# Antibody Fv design review: an archaeal Nmd3 N-terminal domain-containing protein

Target sequence, possibly one domain of the protein: MSKSTHFNNPKYFEAIIQLRPYNQEVFEFIEKQIQNKNNQEYFISKIEELKTGIDIYFSSQRYARTLGQLLKRKFPKGELLITKKMHTRDRMTDRELSRATVLFRLKKKRDDVKEE

Starting Fv, with each chain numbered sequentially: VH: EVQLVESGGGLVKPGGSLRLSCAASGFKLIFYWLHWVRQTPEKRLEWVATIDVTGSQTYFPDSVKGRFTISRDNAKNSLYLQMNSLRAEDTAVYYCARDEIVDTGRGISAISVWGQGTTVTVSS VL: DIVMTQTPLSLSVTPGQPASISCKSSQRVVDSYGNTYLNWYLQKPGQSPQLLIYYVSNRFSGVPDRFSGSGSGTDFTLKISRVEAEDVGVYYCMQDSQFPITFGGGTKVEIK

Computed backbone of the complex, before any changes:
Amino acid sequence: MSKSTHFNNPKYFEAIIQLRPYNQEVFEFIEKQIQNKNNQEYFISKIEELKTGIDIYFSSQRYARTLGQLLKRKFPKGELLITKKMHTRDRMTDRELSRATVLFRLKKKRDDVKEE
Amino acid sequence: EVQLVESGGGLVKPGGSLRLSCAASGFKLIFYWLHWVRQTPEKRLEWVATIDVTGSQTYFPDSVKGRFTISRDNAKNSLYLQMNSLRAEDTAVYYCARDEIVDTGRGISAISVWGQGTTVTVSS
Amino acid sequence: DIVMTQTPLSLSVTPGQPASISCKSSQRVVDSYGNTYLNWYLQKPGQSPQLLIYYVSNRFSGVPDRFSGSGSGTDFTLKISRVEAEDVGVYYCMQDSQFPITFGGGTKVEIK
């Protein structure tokens, strides 16, 4: 049995894709990849806005890792870091679930650096 | 400051159409699930529509499914509700609302920010 | 659909006294992964609803500690330990564990 068949819970997530900082082109690329995949099991469940960027809560750990690799390919100057942690047990399958964190970091700002 | 402001309400005859708008300020809509919730004259709260962060998924109760459409325009930072084939029972104050993570450590979200509402009256 | 039934429909409370509002659901408020998204809202006169309690028992930012939520399964309770004049309004429970999202019918709280 696979938890990937439970897409009817829009709050469900298995991964967090972290963009540091927020970049509109990067985010739009992610949206386009999800849309083109056209798979009901691949969806953004929620987004958290932070001063340092955004956290994208994503339904599929496997595809989140794929998105990370696609991001590195499209934006090769970015840094990609993928980590995995055990998170919870799926009650329906009695399997341990894990979450992935997919960090994608752009090194330079689009605007001037402000003095402090 | 974080605000949602609805507009477009009014008086319309049964079978008519109306388009509601919700303008966001103080934040970018693109990051949030957004909802329309209505309050009937009897003060009951009824969920009407939900749109996800990408606009790729929308959700409706059976009472409005097929008649209402929800959309977002991220460039204008605005949310819309297109209401067609209106009925008397659609008479209500319509709120737009922002769903957000309210508990970062656990990823728990809730509807937390509501607009002021716009009144729709469907009457002969 | 999960039907949310609130009791009482109205409540008249002497200032400083406790109040308790019940929200009962027609079926368990739980999603497929065990999460209970049961929230409480207050609508003060002339205002939009405001979030008080999320995920059964957690106070939203800025909500006084005299408000508490509890419950599980089909039975949920909002308590106000000492009612103040600013607590007047209509209280709604809401579940967001399953579509359609559903609200309780409301409990009007007044000061006597």
């Amino acid at each position: 049995m696979s938890k990937s068949t439970h897409f009817n819970n829009p709050k469900y997530f298995e991964a967090i894709i972290q963009l540091r900082p927020y970049n509109q082109e990067v985010f739009e690329f992610i949206e386009k990849q999800i849309q083109n995949k056209n798979n009901q099991e691949y969806f953004i469940s929620k987004i958290e806005e932070l001063k340092t960027g955004i956290d994208i809560y994503f339904s599929s750990q496997r595809y989140a890792r794929t998105l990370g690799q696609l991001l590195k390919r499209k934006f090769p100057k970015g840094e990609l870091l993928i980590t995995k942690k055990m998170h919870t047990r799926d009650r329906m399958t009695d399997r341990e679930l894990s979450r992935a964190t997919v960090l994608f970091r752009l090194k330079k700002k689009r605007d001037d650096v402000k003095e402090e | 400051e974080v605000q949602l402001v609805e507009s477009g309400g009014g008086l319309v005859k049964p079978g008519g159409s109306l388009r509601l708008s919700c303008a966001a300020s103080g934040f970018k809509l693109i990051f949030y699930w957004l909802h329309w919730v209505r309050q009937t004259p009897e003060k009951r709260l009824e969920w009407v529509a939900t749109i996800d962060v990408t606009g790729s998924q929308t959700y409706f109760p059976d009472s409005v499914k097929g008649r209402f459409t929800i959309s977002r325009d991220n460039a204008k930072n605005s949310l819309y509700l297109q209401m067609n084939s209106l009925r008397a029972e659609d008479t209500a104050v319509y709120y737009c609302a922002r769903d957000e993570i309210v508990d970062t450590g656990r990823g728990i979200s809730a509807i937390s920010v509501w607009g002021q509402g716009t009144t729709v009256t469907v009457s002969s | 659909d999960i039907v949310m039934t609130q009791t009482p429909l109205s409540l008249s409370v002497t200032p400083g006294q406790p109040a308790s509002i019940s929200c009962k659901s027609s079926q368990r408020v739980v999603d497929s992964y065990g999460n209970t998204y049961l929230n409480w809202y207050l609508q003060k006169p002339g205002q939009s609803p405001q979030l008080l309690i999320y995920y059964v028992s957690n106070r939203f930012s800025g909500v006084p500690d005299r408000f508490s939520g509890s419950g599980s399964g089909t039975d949920f309770t909002l308590k106000i330990s000492r009612v103040e004049a600013e607590d007047v309004g209509v209280y709604y429970c809401m579940q967001d564990s399953q579509f359609p999202i559903t609200f309780g019918g409301g409990t009007k709280v007044e000061i006597k």

Every verdict on binding came from a computed assessment of a modelled interface, so neither the structures nor the outcomes were measured.

## 1. Light-chain p.Tyr37Lys + p.Phe99Lys

Predicted affinity decreased sharply, and the starting Fv remained the working design. Light-chain Tyr37 had rested against target Lys11, and light-chain Phe99 against target Pro10. The mutant could not be placed reliably on the target. Losing both rings while bringing positive charges near a lysine was a plausible cause, although the two mutations were not separated.

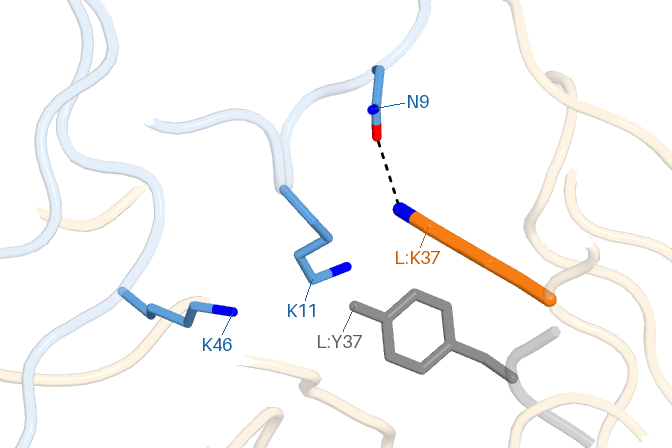
Light-chain p.Tyr37Lys, with the old side chain in gray, the new one in orange, and target Asn9, Lys11 and Lys46 in blue. In every panel, a dashed line is a polar contact in that particular model; only those that persist from model to model count as bonds in the text.

## 2. Heavy-chain p.Ile30Phe + p.Thr54Arg

This pair decreased predicted affinity and was dropped. Heavy-chain Phe30 lay against target Phe27, as the isoleucine had. Heavy-chain Thr54 had packed against target Glu31, but arginine only grazed Glu31, Ile34 and Gln35, forming no salt bridge despite its complementary charge. Light-chain Tyr33 also lost its contact with target Asn9.

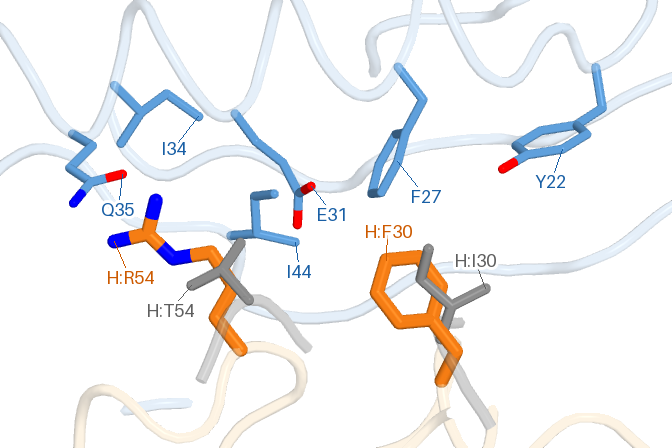
Heavy-chain p.Ile30Phe + p.Thr54Arg with target Phe27, Glu31, Ile34 and Gln35.

## 3. Heavy-chain p.Val53His

Predicted affinity increased, and the mutant became the working design. Histidine kept valine's packing against target Ile44 and Ile47, but the Fv shifted. Target Lys46 gained a salt bridge to heavy-chain Asp99 and packing from heavy-chain Trp33 and Ser109. In exchange, heavy-chain Thr54 drew away from target Glu31, and Ser109 lost its hydrogen bond to target Lys11. The benefit may have come from this reseating, with the larger, polar ring still covering both isoleucines.

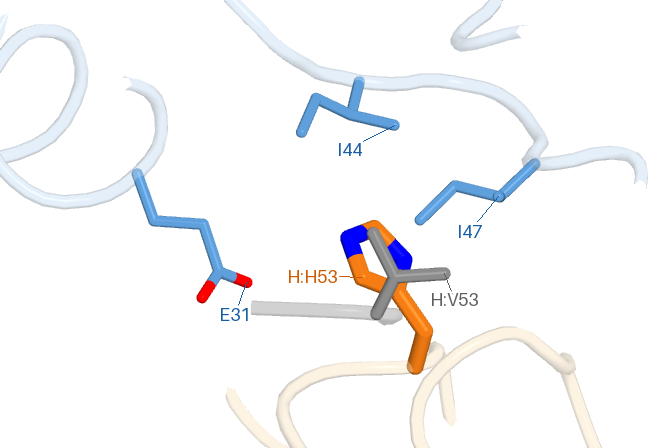
Heavy-chain p.Val53His with target Glu31, Ile44 and Ile47.

## 4. Heavy-chain p.Gln57Arg + p.Thr104Ser

Together these mutations increased predicted affinity, and both were carried forward. Heavy-chain Gln57 had made no lasting contact, whereas the longer arginine reached target Phe43, an aromatic partner of the kind arginine often suits. Heavy-chain Ser104 kept the hydrogen bond to target Glu48 without threonine's packing. Target Lys11 regained a hydrogen bond from heavy-chain Ser109 and packing from light-chain Asp96. Neither mutation could be credited alone.

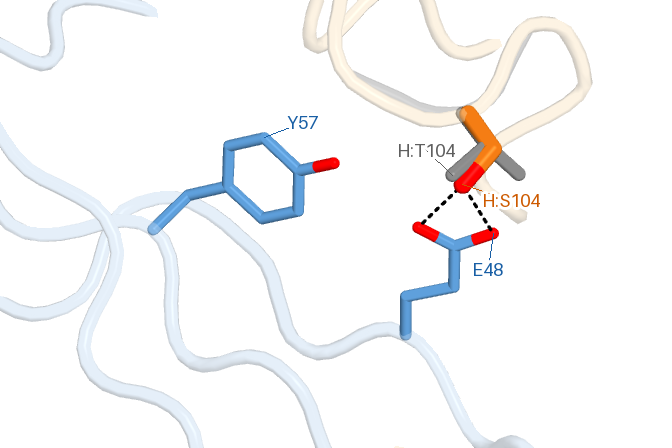
Heavy-chain p.Thr104Ser with target Glu48 and Tyr57.

## 5. Heavy-chain p.Ile101Thr + light-chain p.Asp31Lys + p.Ser32Asn + p.Tyr33Leu

A large decrease in predicted affinity ruled this mutant out. Heavy-chain Ile101 had packed across target Lys46, Glu48 and Tyr57, while threonine offered only a hydrogen bond to Lys46. Light-chain positions 31 and 32 lost their hydrogen bonds to target Asn9, with the new lysine skimming target Asp90 and the asparagine meeting target Tyr12. Light-chain position 33 traded target His6, Asn9, Tyr12 and Arg95 for Phe13 and His87.

The Fv moved, and heavy-chain Trp33 lost its packing with target Pro10 and Lys46 and its bond to the Ser45 backbone. New bonds to the target backbone at Gln40 and Ile44 apparently did not compensate.

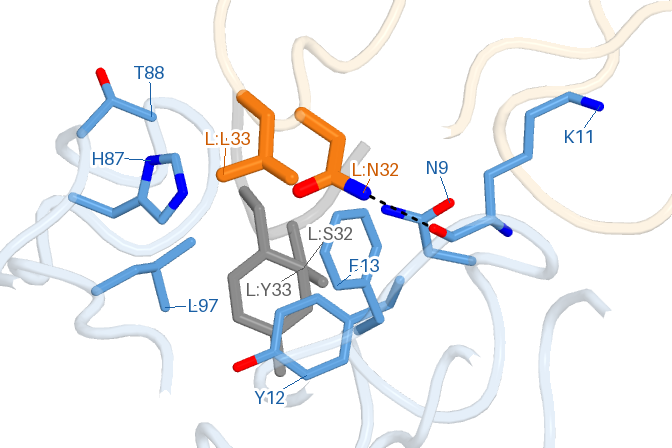
Light-chain p.Ser32Asn + p.Tyr33Leu with target Asn9, Tyr12, Phe13 and His87, the old binder overlaid on the new pose.

## 6. Heavy-chain p.Ile30Met + p.Asp52Asn + p.Thr54Ser + light-chain p.Ser97Leu

Predicted affinity increased, so all four mutations entered the working design. Flexible heavy-chain Met30 settled against target Phe27, which isoleucine had by then only brushed. Light-chain Leu97 reached target Asn9, where serine had lacked a stable partner. Heavy-chain position 52 stayed out of regular contact, and position 54 remained marginal beside target Glu31.

As the pose adjusted, heavy-chain Arg57 gained packing with target Gln40 and a bond to its backbone. Heavy-chain Asp99 moved its salt bridge from target Lys46 to Lys11, and heavy-chain Trp33 and Ser109 stopped packing against Lys46. The added nonpolar contacts may have helped, but no mutation was isolated.

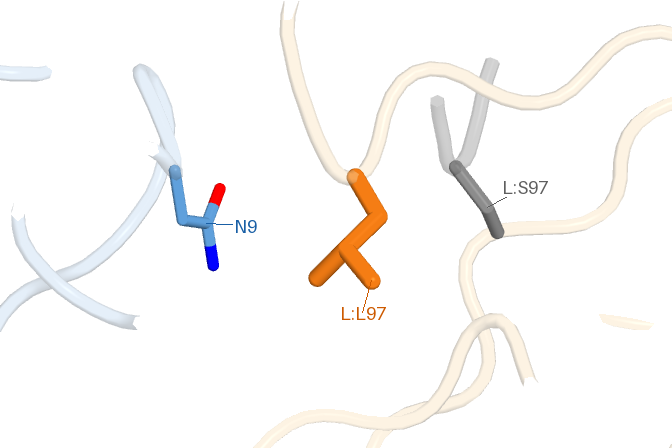
Light-chain p.Ser97Leu with target Asn9.

## 7. Heavy-chain p.Glu100Ser + p.Ile101Val

Predicted affinity decreased steeply, and the pair was discarded. Heavy-chain Val101 kept target Lys46 but lost isoleucine's contacts with Glu48 and Tyr57. Heavy-chain Trp33 also lost its bond to the target Ser45 backbone. Valine was probably too short for this patch. Heavy-chain position 100 had no persistent contact in either form, though an effect on charge or loop shape remained possible.

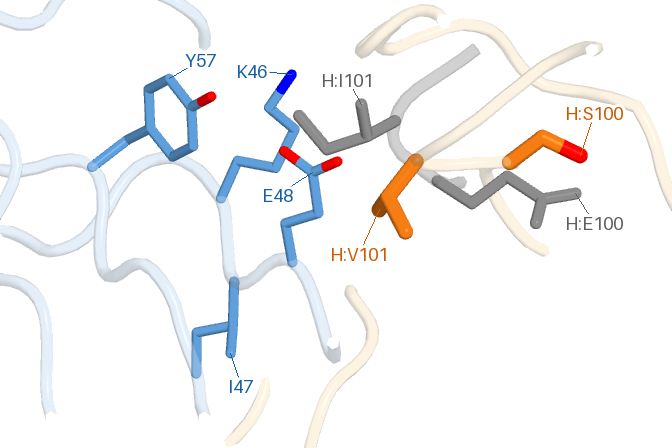
Heavy-chain p.Glu100Ser + p.Ile101Val with target Lys46, Glu48 and Tyr57.

## 8. Heavy-chain p.Phe31Lys + p.His53Lys + p.Ser104Tyr + light-chain p.Tyr33Val

This set was rejected after a large decrease in predicted affinity, and it gave no dependable pose. Heavy-chain Phe31 had sat among target Tyr22, Phe27, Ile47, Glu49 and Ile54. Heavy-chain His53 had covered target Ile44 and Ile47 while hydrogen-bonding to Glu31. Lysines likely suited these mostly nonpolar surfaces poorly. The other mutations also put at risk the bond from heavy-chain Ser104 to target Glu48 and the broad contacts of light-chain Tyr33 around target Tyr12.

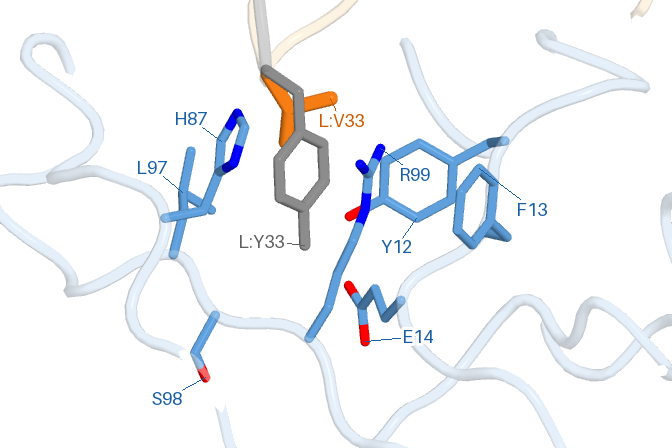
Light-chain p.Tyr33Val with target Tyr12, His87, Leu97 and Arg99, the mutant overlaid on the earlier pose.

## 9. Light-chain p.Asp96Glu + p.Leu97Tyr

Predicted affinity was essentially unchanged, and the working design stood. Light-chain Glu96 preserved aspartate's salt bridge and packing with target Lys11, suggesting that either acid could serve. Light-chain Tyr97 exchanged leucine's packing on target Asn9 for glancing contact with Asn8, Asn9 and Pro10. Light-chain Gln98 and the Phe99 backbone engaged target Asn8, without a net gain.

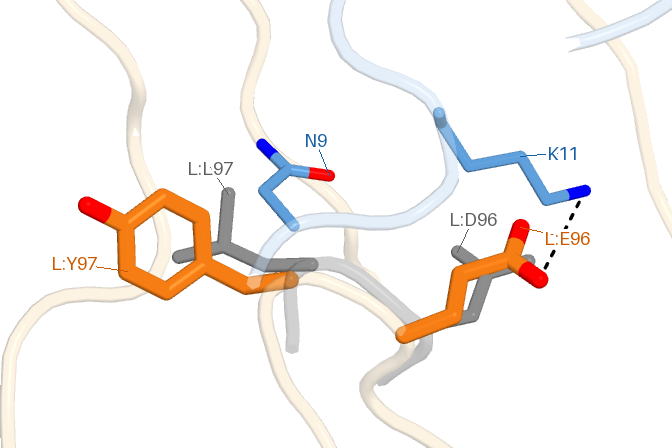
Light-chain p.Asp96Glu + p.Leu97Tyr with target Asn9 and Lys11.

## 10. Heavy-chain p.Trp33Val + p.Ser109Gln

These mutations greatly decreased predicted affinity and were not kept. Heavy-chain Trp33 had spanned target Pro10 and Ser45 and bonded to the Ser45 backbone. Valine, small and without a side-chain donor, scarcely reached Ser45. Heavy-chain Gln109 retained the backbone bond to target Lys11 but replaced serine's side-chain bond with packing against Lys11 and Lys46.

Elsewhere, heavy-chain Ile101 lost target Tyr57, and the light chain gave up contacts with target Asn9 while gaining some with Asn8. The missing indole was a likely contributor, but position 109 could have shared the cost.

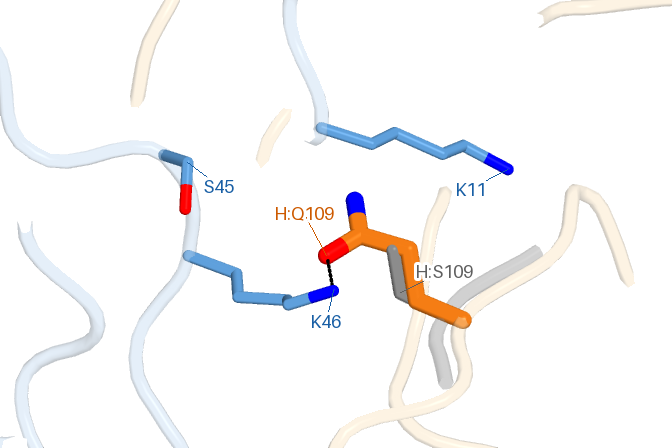
Heavy-chain p.Ser109Gln with target Lys11, Ser45 and Lys46.

## 11. Heavy-chain p.Ser109Asn

Predicted affinity decreased, so serine stayed. Asparagine kept the backbone bond to target Lys11, packed against Lys11 and Lys46, and added a hydrogen bond to Lys46. However, target Lys11 lost both serine's side-chain bond and its salt bridge to heavy-chain Asp99. Together with the glutamine mutant, this suggested that a small hydroxyl beside that lysine was worth more than extra packing.

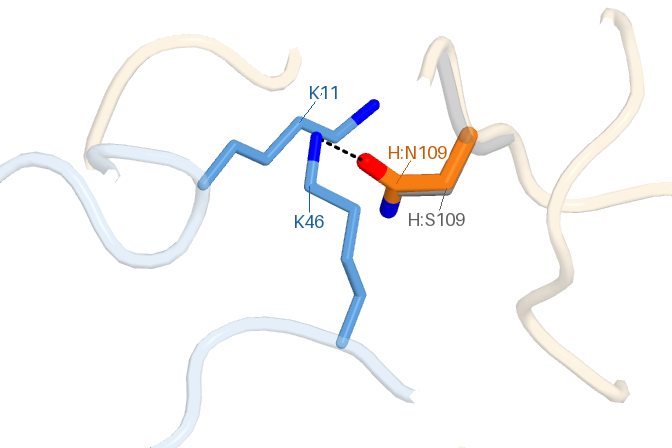
Heavy-chain p.Ser109Asn with target Lys11 and Lys46.

## 12. Heavy-chain p.His53Tyr + light-chain p.Asp96Trp

The result was a steep decrease in predicted affinity, and neither mutation was adopted. Heavy-chain Tyr53 reproduced histidine's contacts with target Glu31, Ile44 and Ile47. Light-chain Trp96, by contrast, replaced the salt bridge and packing with target Lys11 with just a backbone hydrogen bond.

The Fv shifted, and that lysine also lost its bridge to heavy-chain Asp99 and its bond to the heavy-chain Ser109 backbone. Despite new contacts with target Tyr57 and Asp90, this disruption made removal of the acid the likelier cause.

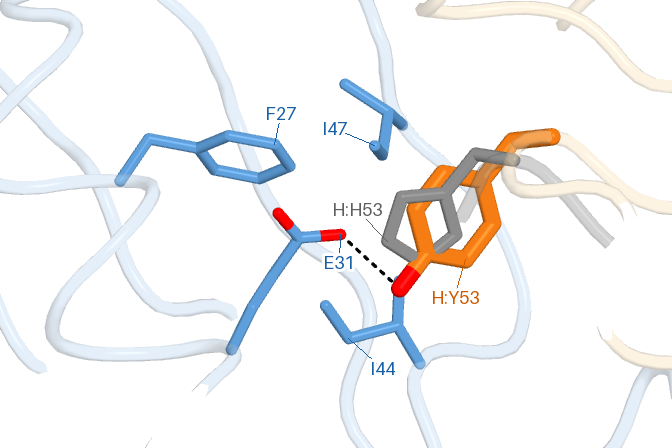
Heavy-chain p.His53Tyr with target Glu31, Ile44 and Ile47.

## 13. Light-chain p.Ser32Ile

Predicted affinity held about level, and the mutation was left out. Serine had only skirted target Tyr12, Asp90 and Leu97, whereas isoleucine packed against target Tyr12 and Leu97. The contacts did not explain why the closer fit brought no benefit.

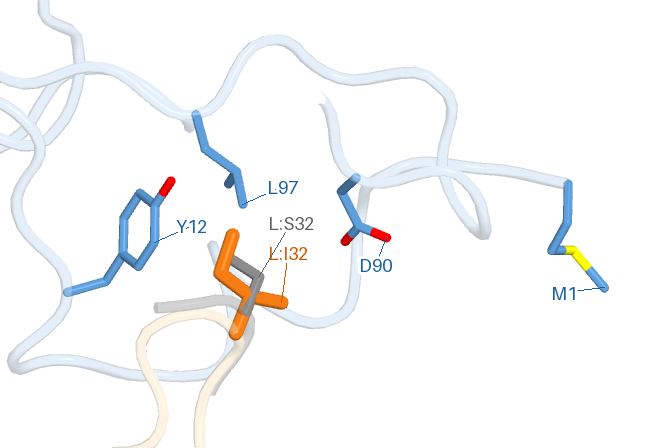
Light-chain p.Ser32Ile with target Tyr12, Asp90 and Leu97.

## 14. Heavy-chain p.Met30Lys + p.Trp33Tyr + p.His53Ser + p.Arg57Gln

Predicted affinity decreased greatly, and the mutant, whose placement was uncertain, was set aside. All four original side chains had engaged the target: methionine at Phe27, tryptophan at Pro10 and Ser45, histidine at Glu31, Ile44 and Ile47, and arginine at Gln40, Tyr42 and Phe43. Shrinking three of them and charging the fourth probably removed too much support at once.

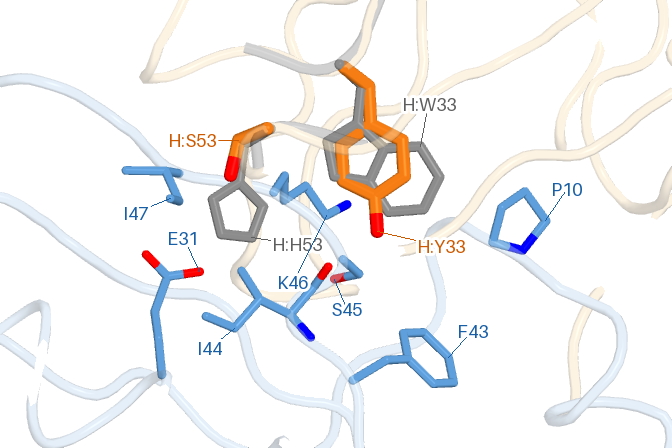
Heavy-chain p.Trp33Tyr + p.His53Ser with target Pro10, Glu31, Ile44 and Ser45, the mutant overlaid on the earlier pose.

## 15. Light-chain p.Leu97Phe

No appreciable change in predicted affinity followed, so leucine was retained. Phenylalanine made the same contact with target Asn9, and light-chain Tyr33 added one with target Glu14. The position seemed to accept either aliphatic or aromatic bulk.

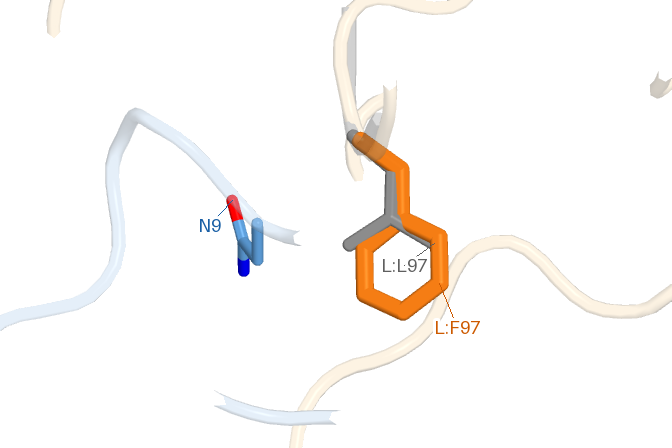
Light-chain p.Leu97Phe with target Asn9.

## 16. Heavy-chain p.Arg57Ile + p.Ile101Leu + light-chain p.Tyr33Val + p.Asn35Tyr

This combination sharply decreased predicted affinity and was dropped. Heavy-chain Ile57 lost arginine's bonds to the target Gln40 and Tyr42 backbones and its packing with Gln40 and Phe43. Heavy-chain Leu101 kept isoleucine's partners.

Light-chain Tyr33 had lain against target Tyr12, His87, Leu97 and Arg99 and bonded to the Ser98 backbone, but valine made only faint contacts. Light-chain Tyr35 went beyond asparagine's light touch on target Arg99, bonding to target Asp90 and Arg99 and packing against Thr93 and Leu97. The losses apparently outweighed that gain.

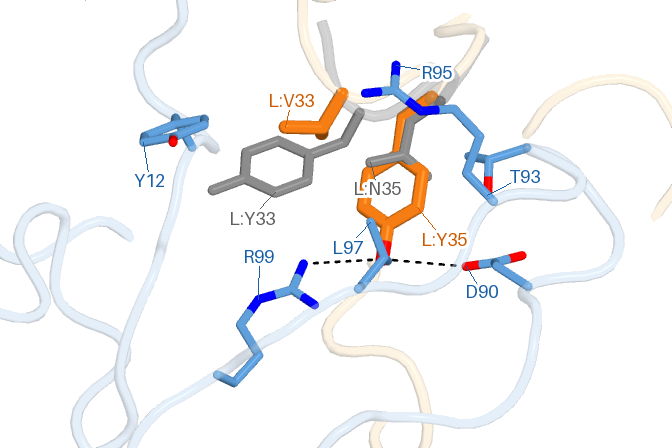
Light-chain p.Tyr33Val + p.Asn35Tyr with target Tyr12, Asp90, Leu97 and Arg99, the old binder overlaid on the new pose.

## 17. Heavy-chain p.Gly107Gln + light-chain p.Tyr33Asp + p.Asp96His + p.Leu97Asn

Predicted affinity showed a large decrease, leaving the working design unchanged, and no reliable pose emerged. Heavy-chain Gly107 had bonded through its backbone to target Lys46, an arrangement that a side chain might disturb. The light chain gave up its ring beside target Tyr12, its acid at target Lys11 and its leucine at target Asn9. Any of these could have contributed.

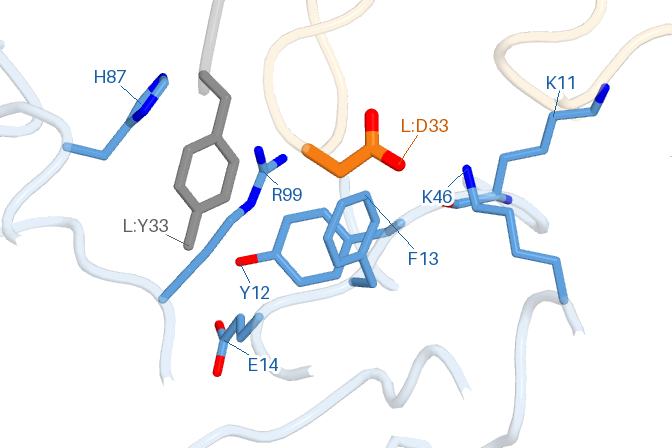
Light-chain p.Tyr33Asp with target Tyr12, Glu14, His87 and Arg99, the mutant overlaid on the earlier pose.

## The resulting design

Mutant 6 was the best overall, with a confidently modelled interface and a large increase in predicted affinity over the starting Fv. It carried heavy-chain p.Ile30Met + p.Asp52Asn + p.Val53His + p.Thr54Ser + p.Gln57Arg + p.Thr104Ser and light-chain p.Ser97Leu.

Its sequence: VH: EVQLVESGGGLVKPGGSLRLSCAASGFKLMFYWLHWVRQTPEKRLEWVATINHSGSRTYFPDSVKGRFTISRDNAKNSLYLQMNSLRAEDTAVYYCARDEIVDSGRGISAISVWGQGTTVTVSS VL: DIVMTQTPLSLSVTPGQPASISCKSSQRVVDSYGNTYLNWYLQKPGQSPQLLIYYVSNRFSGVPDRFSGSGSGTDFTLKISRVEAEDVGVYYCMQDLQFPITFGGGTKVEIK

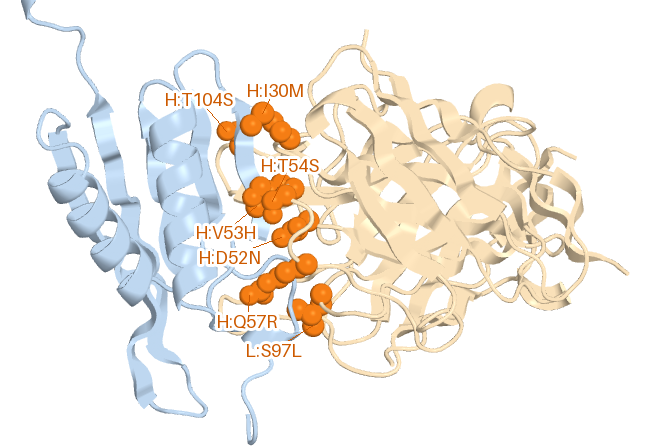
The whole final complex, with the target in pale blue, the Fv in pale orange, and side chains that differ from the start as orange spheres.

## What the predictions favored

Along target residues 44 to 49 and the neighboring surface, the predictions favored substantial heavy-chain side chains: Phe31 in the nonpolar patch, Trp33 for packing and a backbone bond, and Ile101 for its reach to target Tyr57. Heavy-chain His53, which combined packing with a hydrogen bond, was the only gain traced to a single mutation. Heavy-chain Met30 at target Phe27, Arg57 at target residues 40 to 43, and Ser104 at target Glu48 were supported only in combinations.

Around target Lys11, the preferred arrangement had acids at light-chain 96 and heavy-chain 99 and a small hydroxyl at heavy-chain 109. Aromatic light-chain residues 33, 37 and 99 covered target Tyr12, Lys11 and Pro10, respectively. Light-chain positions 32 and 97 tolerated extra bulk without further benefit.

The predictions argued against lysines in place of the contacting rings, smaller residues at heavy-chain 33 or 101, amides at heavy-chain 109, and loss of the light-chain Tyr33 ring or the acid at light-chain 96. Most of these warnings came from combined mutations, so the cost of each alone remained uncertain.